# Reading an antibody interface on a cold shock domain protein

The target was a cold shock domain-containing protein from Actinomycetota, possibly just one domain of it: MAQTDFLTGRVTQFDRRIGLGEITDGEGRVWPFHCAMLTDGSRMIELGTAVQFRPQFHVIRDEAFEISSL

The starting binder was an antibody Fv: VH: EVQLVESGGVVVQPGGSLRLSCAASGFTLSSYVMSWVRQAPGKGLEWVSLISRIRNWTYYADSVKGRFTISRDNSKNSLYLQMSSLRAEDTALYYCASPVNDDSSSSSLYLDVWGKGTTVTVSS VL: DIQMTQSPSSLSASVGDRVTITCQASQVIIKYLNWYQQKPGKAPKLLIYDASNLHTGVPSRFSGSGSGTDFTFTISSLQPEDIATYYCQQDFTPYLTFGPGTKVDIK

Backbone model:
Amino acid sequence: MAQTDFLTGRVTQFDRRIGLGEITDGEGRVWPFHCAMLTDGSRMIELGTAVQFRPQFHVIRDEAFEISSL
Amino acid sequence: EVQLVESGGVVVQPGGSLRLSCAASGFTLSSYVMSWVRQAPGKGLEWVSLISRIRNWTYYADSVKGRFTISRDNSKNSLYLQMSSLRAEDTALYYCASPVNDDSSSSSLYLDVWGKGTTVTVSS
Amino acid sequence: DIQMTQSPSSLSASVGDRVTITCQASQVIIKYLNWYQQKPGKAPKLLIYDASNLHTGVPSRFSGSGSGTDFTFTISSLQPEDIATYYCQQDFTPYLTFGPGTKVDIK
């Protein structure tokens, strides 16, 4: 798994009720994610957490996968 | 008590190499993002490098990329900065710094705990 | 890379004055902006994180505001011990860029 396959960003939205959120990367792009994509298995993340993640196409759009805090 | 102590700063000739060390006590260094920050005499703060806690991924300021390497050794609870191809503009006080703090904030990469720094002088 | 600027580069004020320092980022950094104080011969000290949050143990005369690209740091009533250089620093990305600093003196 090469570092160049990952982006960094901040968790800017997270709805605990439905487990959906958004990451904003260093270029201002917004990446939706599902809490199942958190690599620590917790399914929970605090707003503002600095993360590293893999962009990946999922169904109809690109989303954030393999999300870990830095 | 949380503490960071830098060492290894000396006078070195241009083109030379040097390794700086930063020993952590009172916390587990591998549990936190770690950074090196430098300050040239009479100048402002310049961030140099950062290593992530997950996957140990590394980030560098453009001014040092390709010449400096950040690393850590968890068995010694220590952070390192390997410097090569040193130039006069690398002359500075080098700090290591960490977001280790009781605030429990995971949302920031801010630099709360700092060492006293170690001085590197690049002089012919 | 995200470039940070600060204004003014230096200032002198009287004890009790309100002091305001501004910081601008070259791109939107949301609220991921920190403020540090550095006294001569000492390591920097974190004062404010996430634009407006006062770090533990920091006097309430210090405050911060702003979001996006424009940020403000305020000392509500300048004290003699506040003589220092103040730096903003973005941590929106892992490239933790500092501003050039603002030197604050007492006249």

Binder residues are marked HC (heavy chain) or LC (light chain), and numbering runs sequentially along each chain, without an antibody numbering scheme. All structures and binding outcomes here were computed, and none was measured in an experiment.

The site was made mostly of strands and loops. In the starting model, CDR-H2 lay across target Gln3, Phe6, Thr8 and Gln52 and reached the stretch from Glu66 to Leu70. The light chain surrounded target Arg10 and extended to Thr24, Asp25 and Gly26, while CDR-H3 met target Arg10, Ala50 and Leu70. Each design was built on, and compared with, the parent, meaning the best sequence up to that point.

Design 1 was HC V33P + HC S52D + LC Y32F. HC Val33 in CDR-H1 and HC Ser52 in CDR-H2 both rested against target Leu70, and LC Tyr32 in CDR-L1 lay against target Arg10 and Gly48. The modelled interaction got stronger, and this design became the parent. HC Pro33 and LC Phe32 kept their predecessors' contacts, while HC Asp52 formed a hydrogen bond to target Gln52. The backbone of HC Ile54 gave up its bond to that glutamine, and HC Ser107 gained a backbone-to-backbone hydrogen bond with target Ala50. A carboxylate is a good acceptor for a glutamine amide, and proline can stiffen a loop, but the gain could not be assigned to any one substitution.

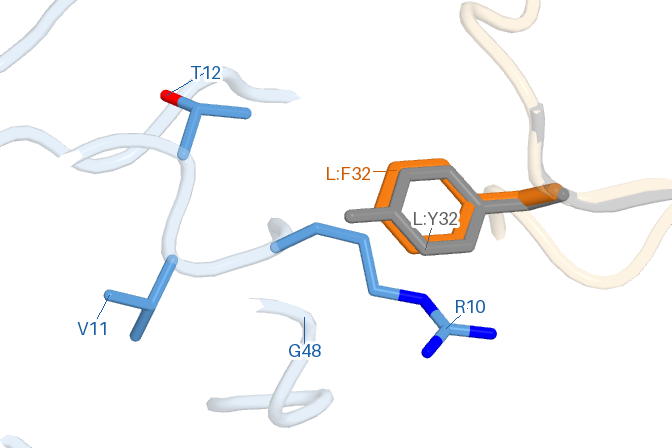
LC Y32F, with the old side chain in gray, the new one in orange, and target Arg10, Val11, Thr12 and Gly48 in blue. These views use one predicted model apiece and draw its polar contacts as dashes; a bond that most other predictions lack is treated as absent in the text.

Design 2 made the single substitution HC W57F in CDR-H2, where the tryptophan had spread over target Met1, Ala2, Gln3, Phe6 and Gln52. It was a better predicted binder and took over as the parent. HC Phe57 let go of the target's Met1 and Ala2 but held on to Gln3, Phe6 and Gln52. Nearby, HC Arg55 recovered a salt bridge with target Glu66 that the starting model had also shown. The smaller ring probably supplied the aromatic surface that mattered while leaving its neighbours more room to settle.

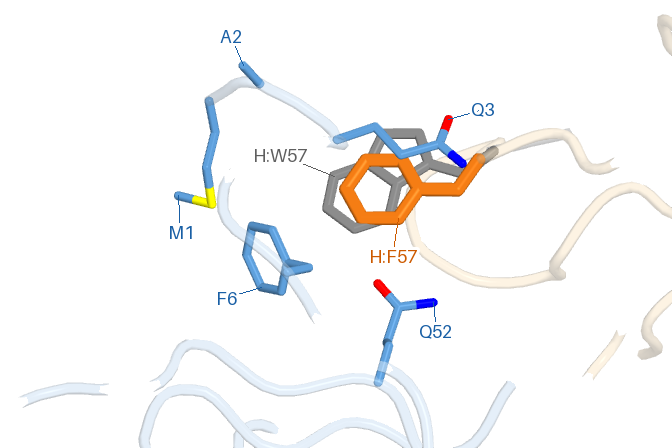
HC W57F beside target Met1, Ala2, Gln3, Phe6 and Gln52.

Design 3 combined HC R55F + HC Y59R + LC D91Y. Besides its salt bridge, HC Arg55 leaned on target Phe6 and hydrogen-bonded to Gln52, Ser68 and the Glu66 backbone. HC Tyr59, also in CDR-H2, covered target Thr8, and LC Asp91 in CDR-L3 held target Arg10 through a salt bridge and a backbone hydrogen bond. Computed binding went down sharply, and the model could not place the antibody with any confidence. That left no new contacts to read. Removing the charged partners of both Glu66 and Arg10 along with the ring over Thr8 plausibly cost too much, though the shares were unknown.

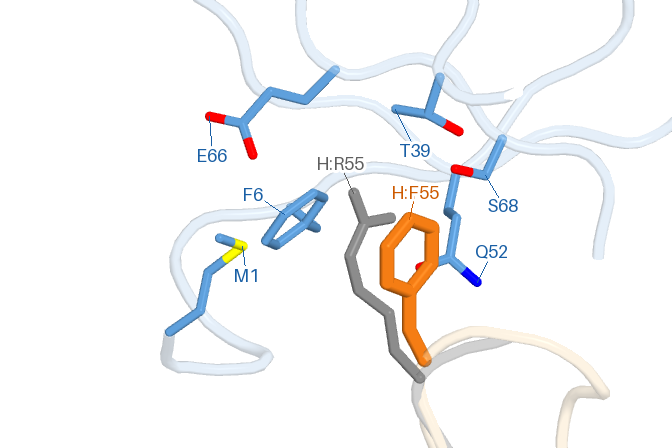
HC R55F laid onto the parent's pose, near target Phe6, Gln52, Glu66 and Ser68.

Design 4 brought together HC S31N + HC I54L + LC L33V. Only HC Ile54, in CDR-H2, had a consistent target contact, with Ser68. Predicted binding was about the same, so the parent stayed. HC Leu54 just grazed target Thr39 and Ser68, and HC Asn31 and LC Val33 remained out of regular contact. These fairly conservative substitutions seemed to fall where little was asked of the side chain.

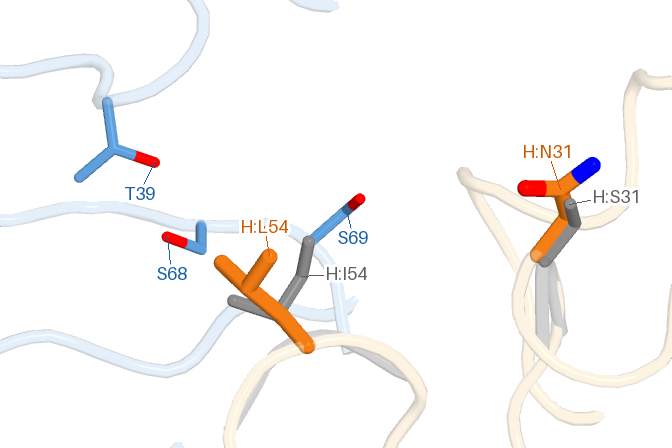
HC I54L and HC S31N, shown with target Thr39, Ser68 and Ser69.

Design 5 carried HC D52R + HC Y59F + LC F32L. In the parent, HC Asp52 bonded to target Gln52 and touched Leu70, HC Tyr59 sat on target Thr8, and LC Phe32 lay against target Arg10 and Gly48. This was a far poorer predicted binder, with no dependable binding geometry. A long, positive arginine may not have fitted where a short acid had been, and leucine lacks the flat face a ring offers to Arg10. The missing tyrosine hydroxyl could also have mattered, and the design could not separate these explanations.

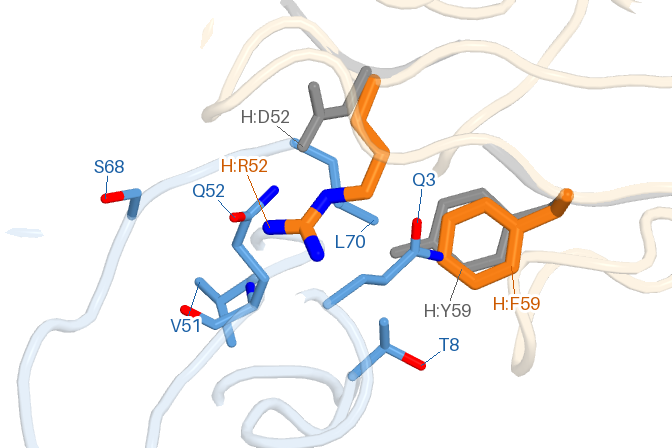
HC D52R and HC Y59F laid onto the parent's pose, with target Gln3, Thr8, Gln52 and Leu70 among the residues drawn.

Design 6 was HC R55K + HC S107K + LC T93I. HC Arg55 made its polar network around target Glu66, HC Ser107 in CDR-H3 touched target Thr49 and bonded backbone to backbone with Ala50, and LC Thr93 in CDR-L3 brushed target Gly26. Computed binding hardly moved, and the parent was retained. HC Lys55 kept the Phe6 contact and the Glu66 salt bridge without the arginine's other hydrogen bonds, suggesting that those were dispensable. HC Lys107 preserved the serine's contacts, as a main-chain bond readily allows, and LC Ile93 only skimmed target Thr8 and Gly26.

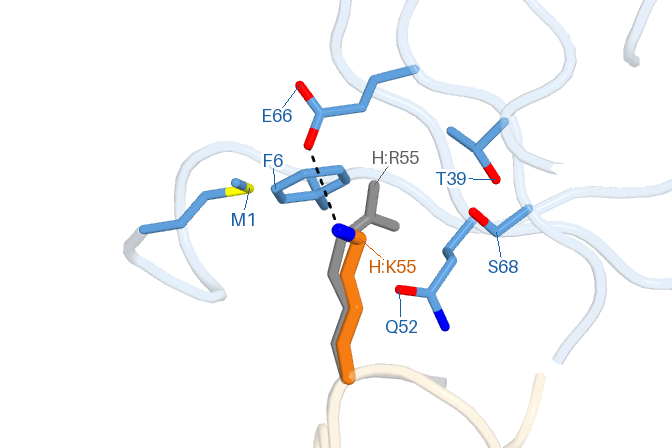
HC R55K with target Phe6, Gln52, Glu66 and Ser68 nearby.

Design 7 tested HC I54L alone, replacing the isoleucine that rested on target Ser68. The modelled interaction was essentially unchanged, and the substitution was not carried forward. As in design 4, the leucine made only glancing contact with target Thr39 and Ser68. These small polar residues apparently offered no pocket that could tell the two isomers apart.

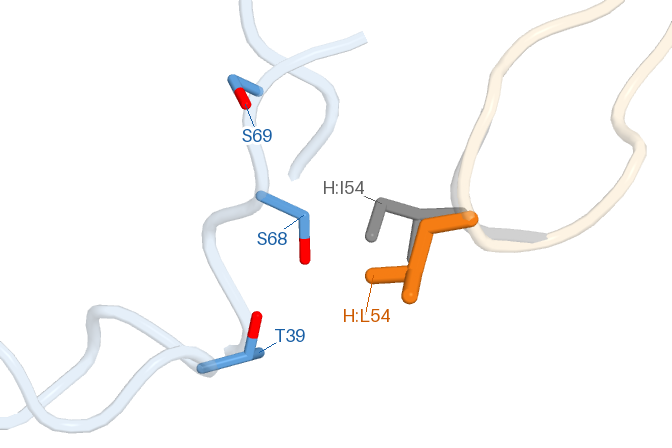
HC I54L next to target Thr39, Ser68 and Ser69.

Design 8 changed CDR-H2 with HC D52S + HC R55G + HC F57W. All the old residues met target Gln52, with HC Asp52 also touching Leu70, HC Arg55 reaching Phe6, Glu66 and Ser68, and HC Phe57 covering Gln3 and Phe6. The combination was expected to reduce affinity greatly. HC Ser52 kept only Leu70, HC Gly55 made no lasting contact, and HC Ile54 came off Ser68. HC Trp57 spread to target Ala2 and Leu70, HC Tyr59 bonded to Gln52, and LC Phe92 and LC Pro94 picked up Thr24 and Leu70, respectively. These additions evidently did not make up for what the loop had lost.

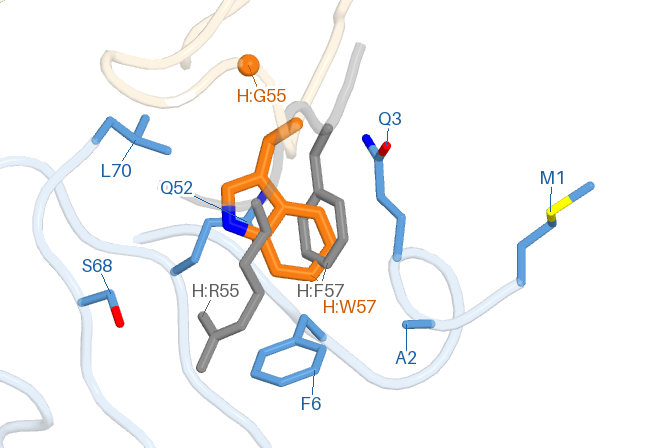
HC F57W and HC R55G, with target Ala2, Gln3, Phe6, Gln52, Ser68 and Leu70 in view.

Design 9 joined HC I54L + HC R55K + HC S107P. The outgoing HC Ile54 touched target Ser68, HC Arg55 engaged Phe6, Gln52, Glu66 and Ser68, and HC Ser107 met Thr49 and Ala50. Predicted affinity stayed level, leaving the parent in place. HC Leu54 brushed target Ser68 and Ser69, and HC Lys55 retained Phe6 but made no salt bridge. HC Pro107, which has no backbone NH, kept Thr49 without the Ala50 bond. Contact with target Leu70 passed from HC Leu109 to LC Pro94. Neither the salt bridge nor the Ala50 bond therefore appeared essential, and a long side chain against Phe6 may have been enough at HC position 55.

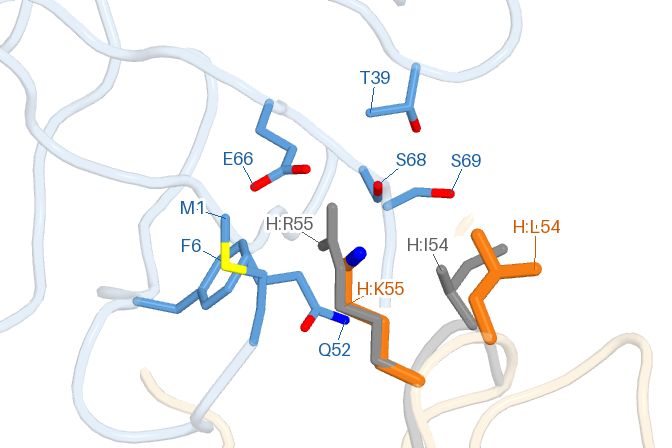
HC R55K and HC I54L alongside target Phe6, Thr39, Glu66, Ser68 and Ser69.

Design 10 introduced HC D52G + HC R53V + HC F57L, all in CDR-H2. HC Asp52 had bonded to target Gln52, HC Arg53 had bonded to Ser69 and the Leu70 backbone while lying against Leu70, and HC Phe57 had covered Gln3, Phe6 and Gln52. The modelled interaction became much weaker, and no reliable pose emerged. Glycine and valine cannot make side-chain hydrogen bonds, and leucine is not aromatic, so the loop probably lost several holds at once.

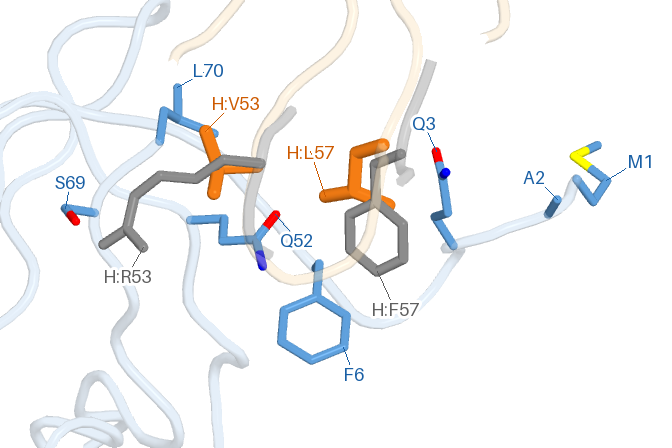
HC F57L and HC R53V near target Gln3, Phe6, Gln52, Ser69 and Leu70.

Design 11 was HC D52S + HC R55G + HC V100I. HC Asp52 and HC Arg55 both bonded to target Gln52, with the arginine also spanning Phe6, Glu66 and Ser68, whereas HC Val100 in CDR-H3 had no regular target partner. Computed binding fell steeply. HC Ser52 touched only Leu70, and neither HC Gly55 nor HC Ile100 held a contact. HC Ile54 again left Ser68, while LC Phe92 and LC Pro94 gained Thr24 and Leu70. The resemblance to design 8 pointed to the shared pair of substitutions. Since serine at HC position 52 had been present in the starting design, glycine at 55 was the likelier cause, although it was never isolated.

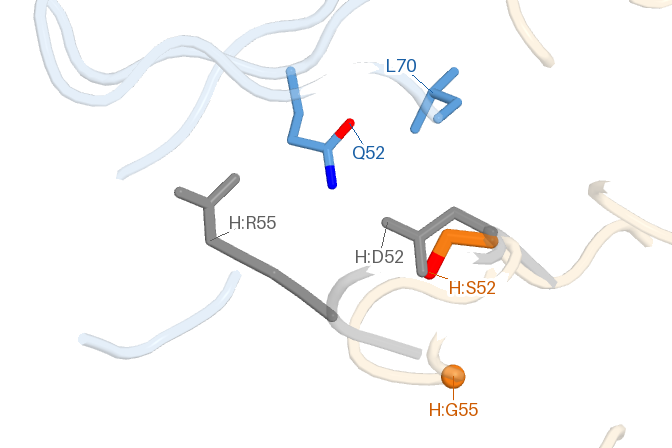
HC R55G and HC D52S, with the parent laid onto the new pose and target Gln52 and Leu70 drawn.

Design 12 made one substitution, LC N53K, at a CDR-L2 asparagine that had no persistent contact with the target. It was neither a better nor a poorer predicted binder to any clear degree, and the parent stood. The lysine found no partner either, so its charge presumably sat too far away to matter.

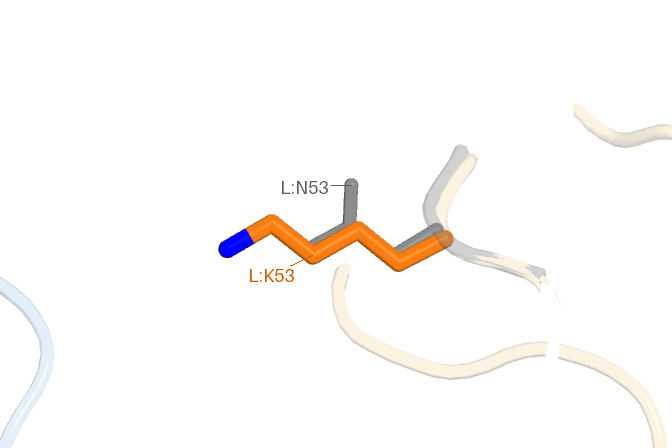
LC N53K, with no target residue close enough to be drawn.

Design 13 examined LC D91G, at the aspartate that met target Arg10 with both its side chain and its backbone. The modelled interaction got weaker. LC Gly91 preserved the backbone hydrogen bond, but the salt bridge was gone. Across the interface, HC Asp52 lost its contact with target Leu70 and HC Arg53 lost its backbone bond to the same residue. The charge pair probably helped to seat the whole Fv, though glycine's flexibility may have contributed to the loss.

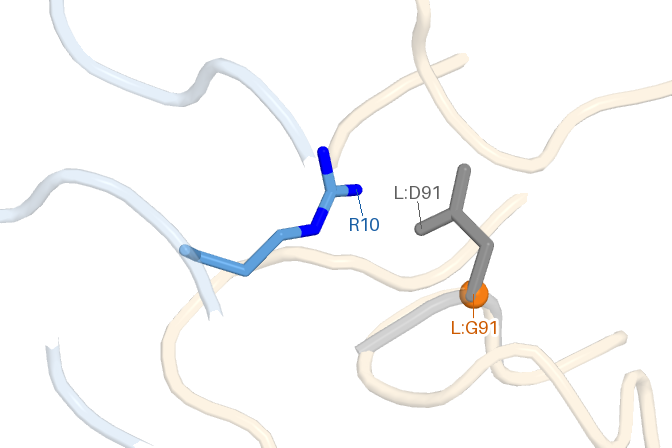
LC D91G beside target Arg10.

Design 14 consisted of HC Y59N, replacing the ring that lay on target Thr8. Computed binding went down by a large margin. HC Asn59 made no stable contact. HC Phe57 picked up Thr8 and lost target Phe6 and Gln52, and HC Arg55 lost its salt bridge to Glu66. The tyrosine's modest contact had understated its role: its bulk likely kept CDR-H2 in register on the target.

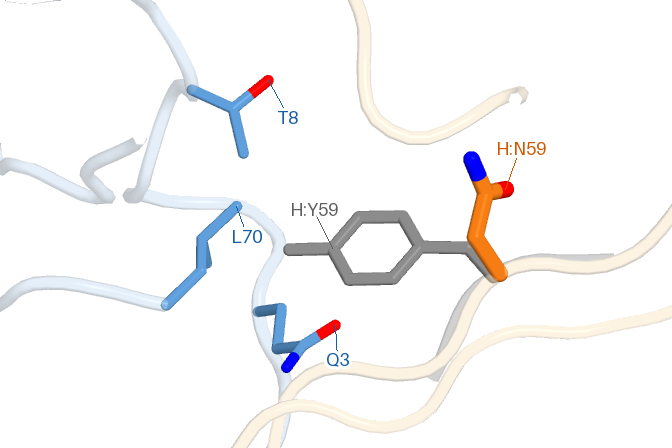
HC Y59N with target Gln3, Thr8 and Leu70.

Design 15 tried HC F57I, at the phenylalanine touching target Gln3, Phe6 and Gln52. The substitution was expected to reduce affinity. HC Ile57 reached only Phe6. A branched aliphatic side chain apparently could not span both glutamines as a flat ring did, and the earlier tryptophan result suggested that extra ring size was no advantage.

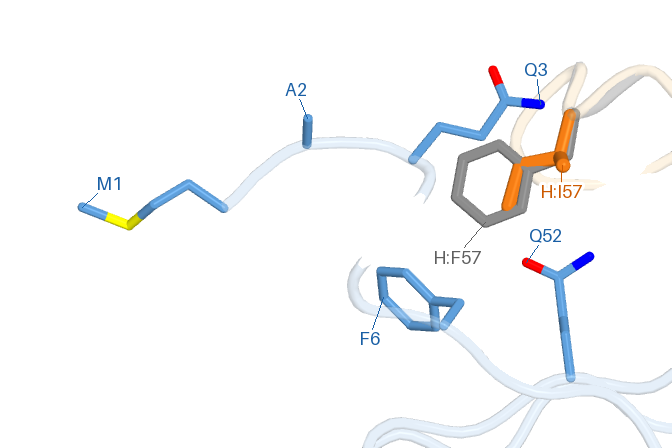
HC F57I beside target Met1, Ala2, Gln3, Phe6 and Gln52.

The best overall was design 2, carrying HC V33P + HC S52D + HC W57F + LC Y32F. It was a far better predicted binder than the start, although confidence in its modelled interface was only moderate.

Its sequence was: VH: EVQLVESGGVVVQPGGSLRLSCAASGFTLSSYPMSWVRQAPGKGLEWVSLIDRIRNFTYYADSVKGRFTISRDNSKNSLYLQMSSLRAEDTALYYCASPVNDDSSSSSLYLDVWGKGTTVTVSS VL: DIQMTQSPSSLSASVGDRVTITCQASQVIIKFLNWYQQKPGKAPKLLIYDASNLHTGVPSRFSGSGSGTDFTFTISSLQPEDIATYYCQQDFTPYLTFGPGTKVDIK

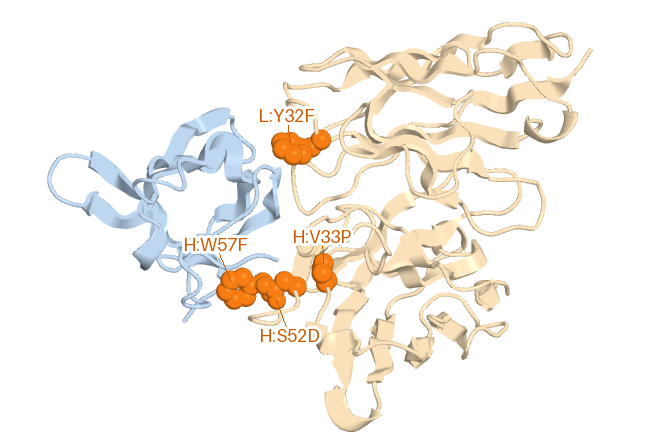
The whole final complex, with the target in pale blue, the binder in pale orange and the side chains that differ from the start as orange spheres.

For this target, the predictions favored a well-seated CDR-H2 together with a light-chain grip on Arg10. Single substitutions gave the clearest evidence: phenylalanine at HC position 57 against target Gln3, Phe6 and Gln52, tyrosine at HC 59 over Thr8, and aspartate at LC 91 opposite Arg10. Combined substitutions suggested a long, positive side chain at HC 55, either arginine or lysine, near target Phe6 and Glu66. They also supported, less directly, keeping HC Asp52 for Gln52, HC Pro33 and HC Arg53 around Leu70, and an aromatic ring at LC 32 beside Arg10.

The predictions argued against asparagine at HC 59, glycine at LC 91, isoleucine or a return to tryptophan at HC 57, and probably glycine at HC 55. Changing several CDR-H2 contacts to very different chemistry at once also fared poorly. HC positions 31, 54 and 107 and LC positions 33, 53 and 93 tolerated the substitutions tried, but offered no gain in predicted affinity.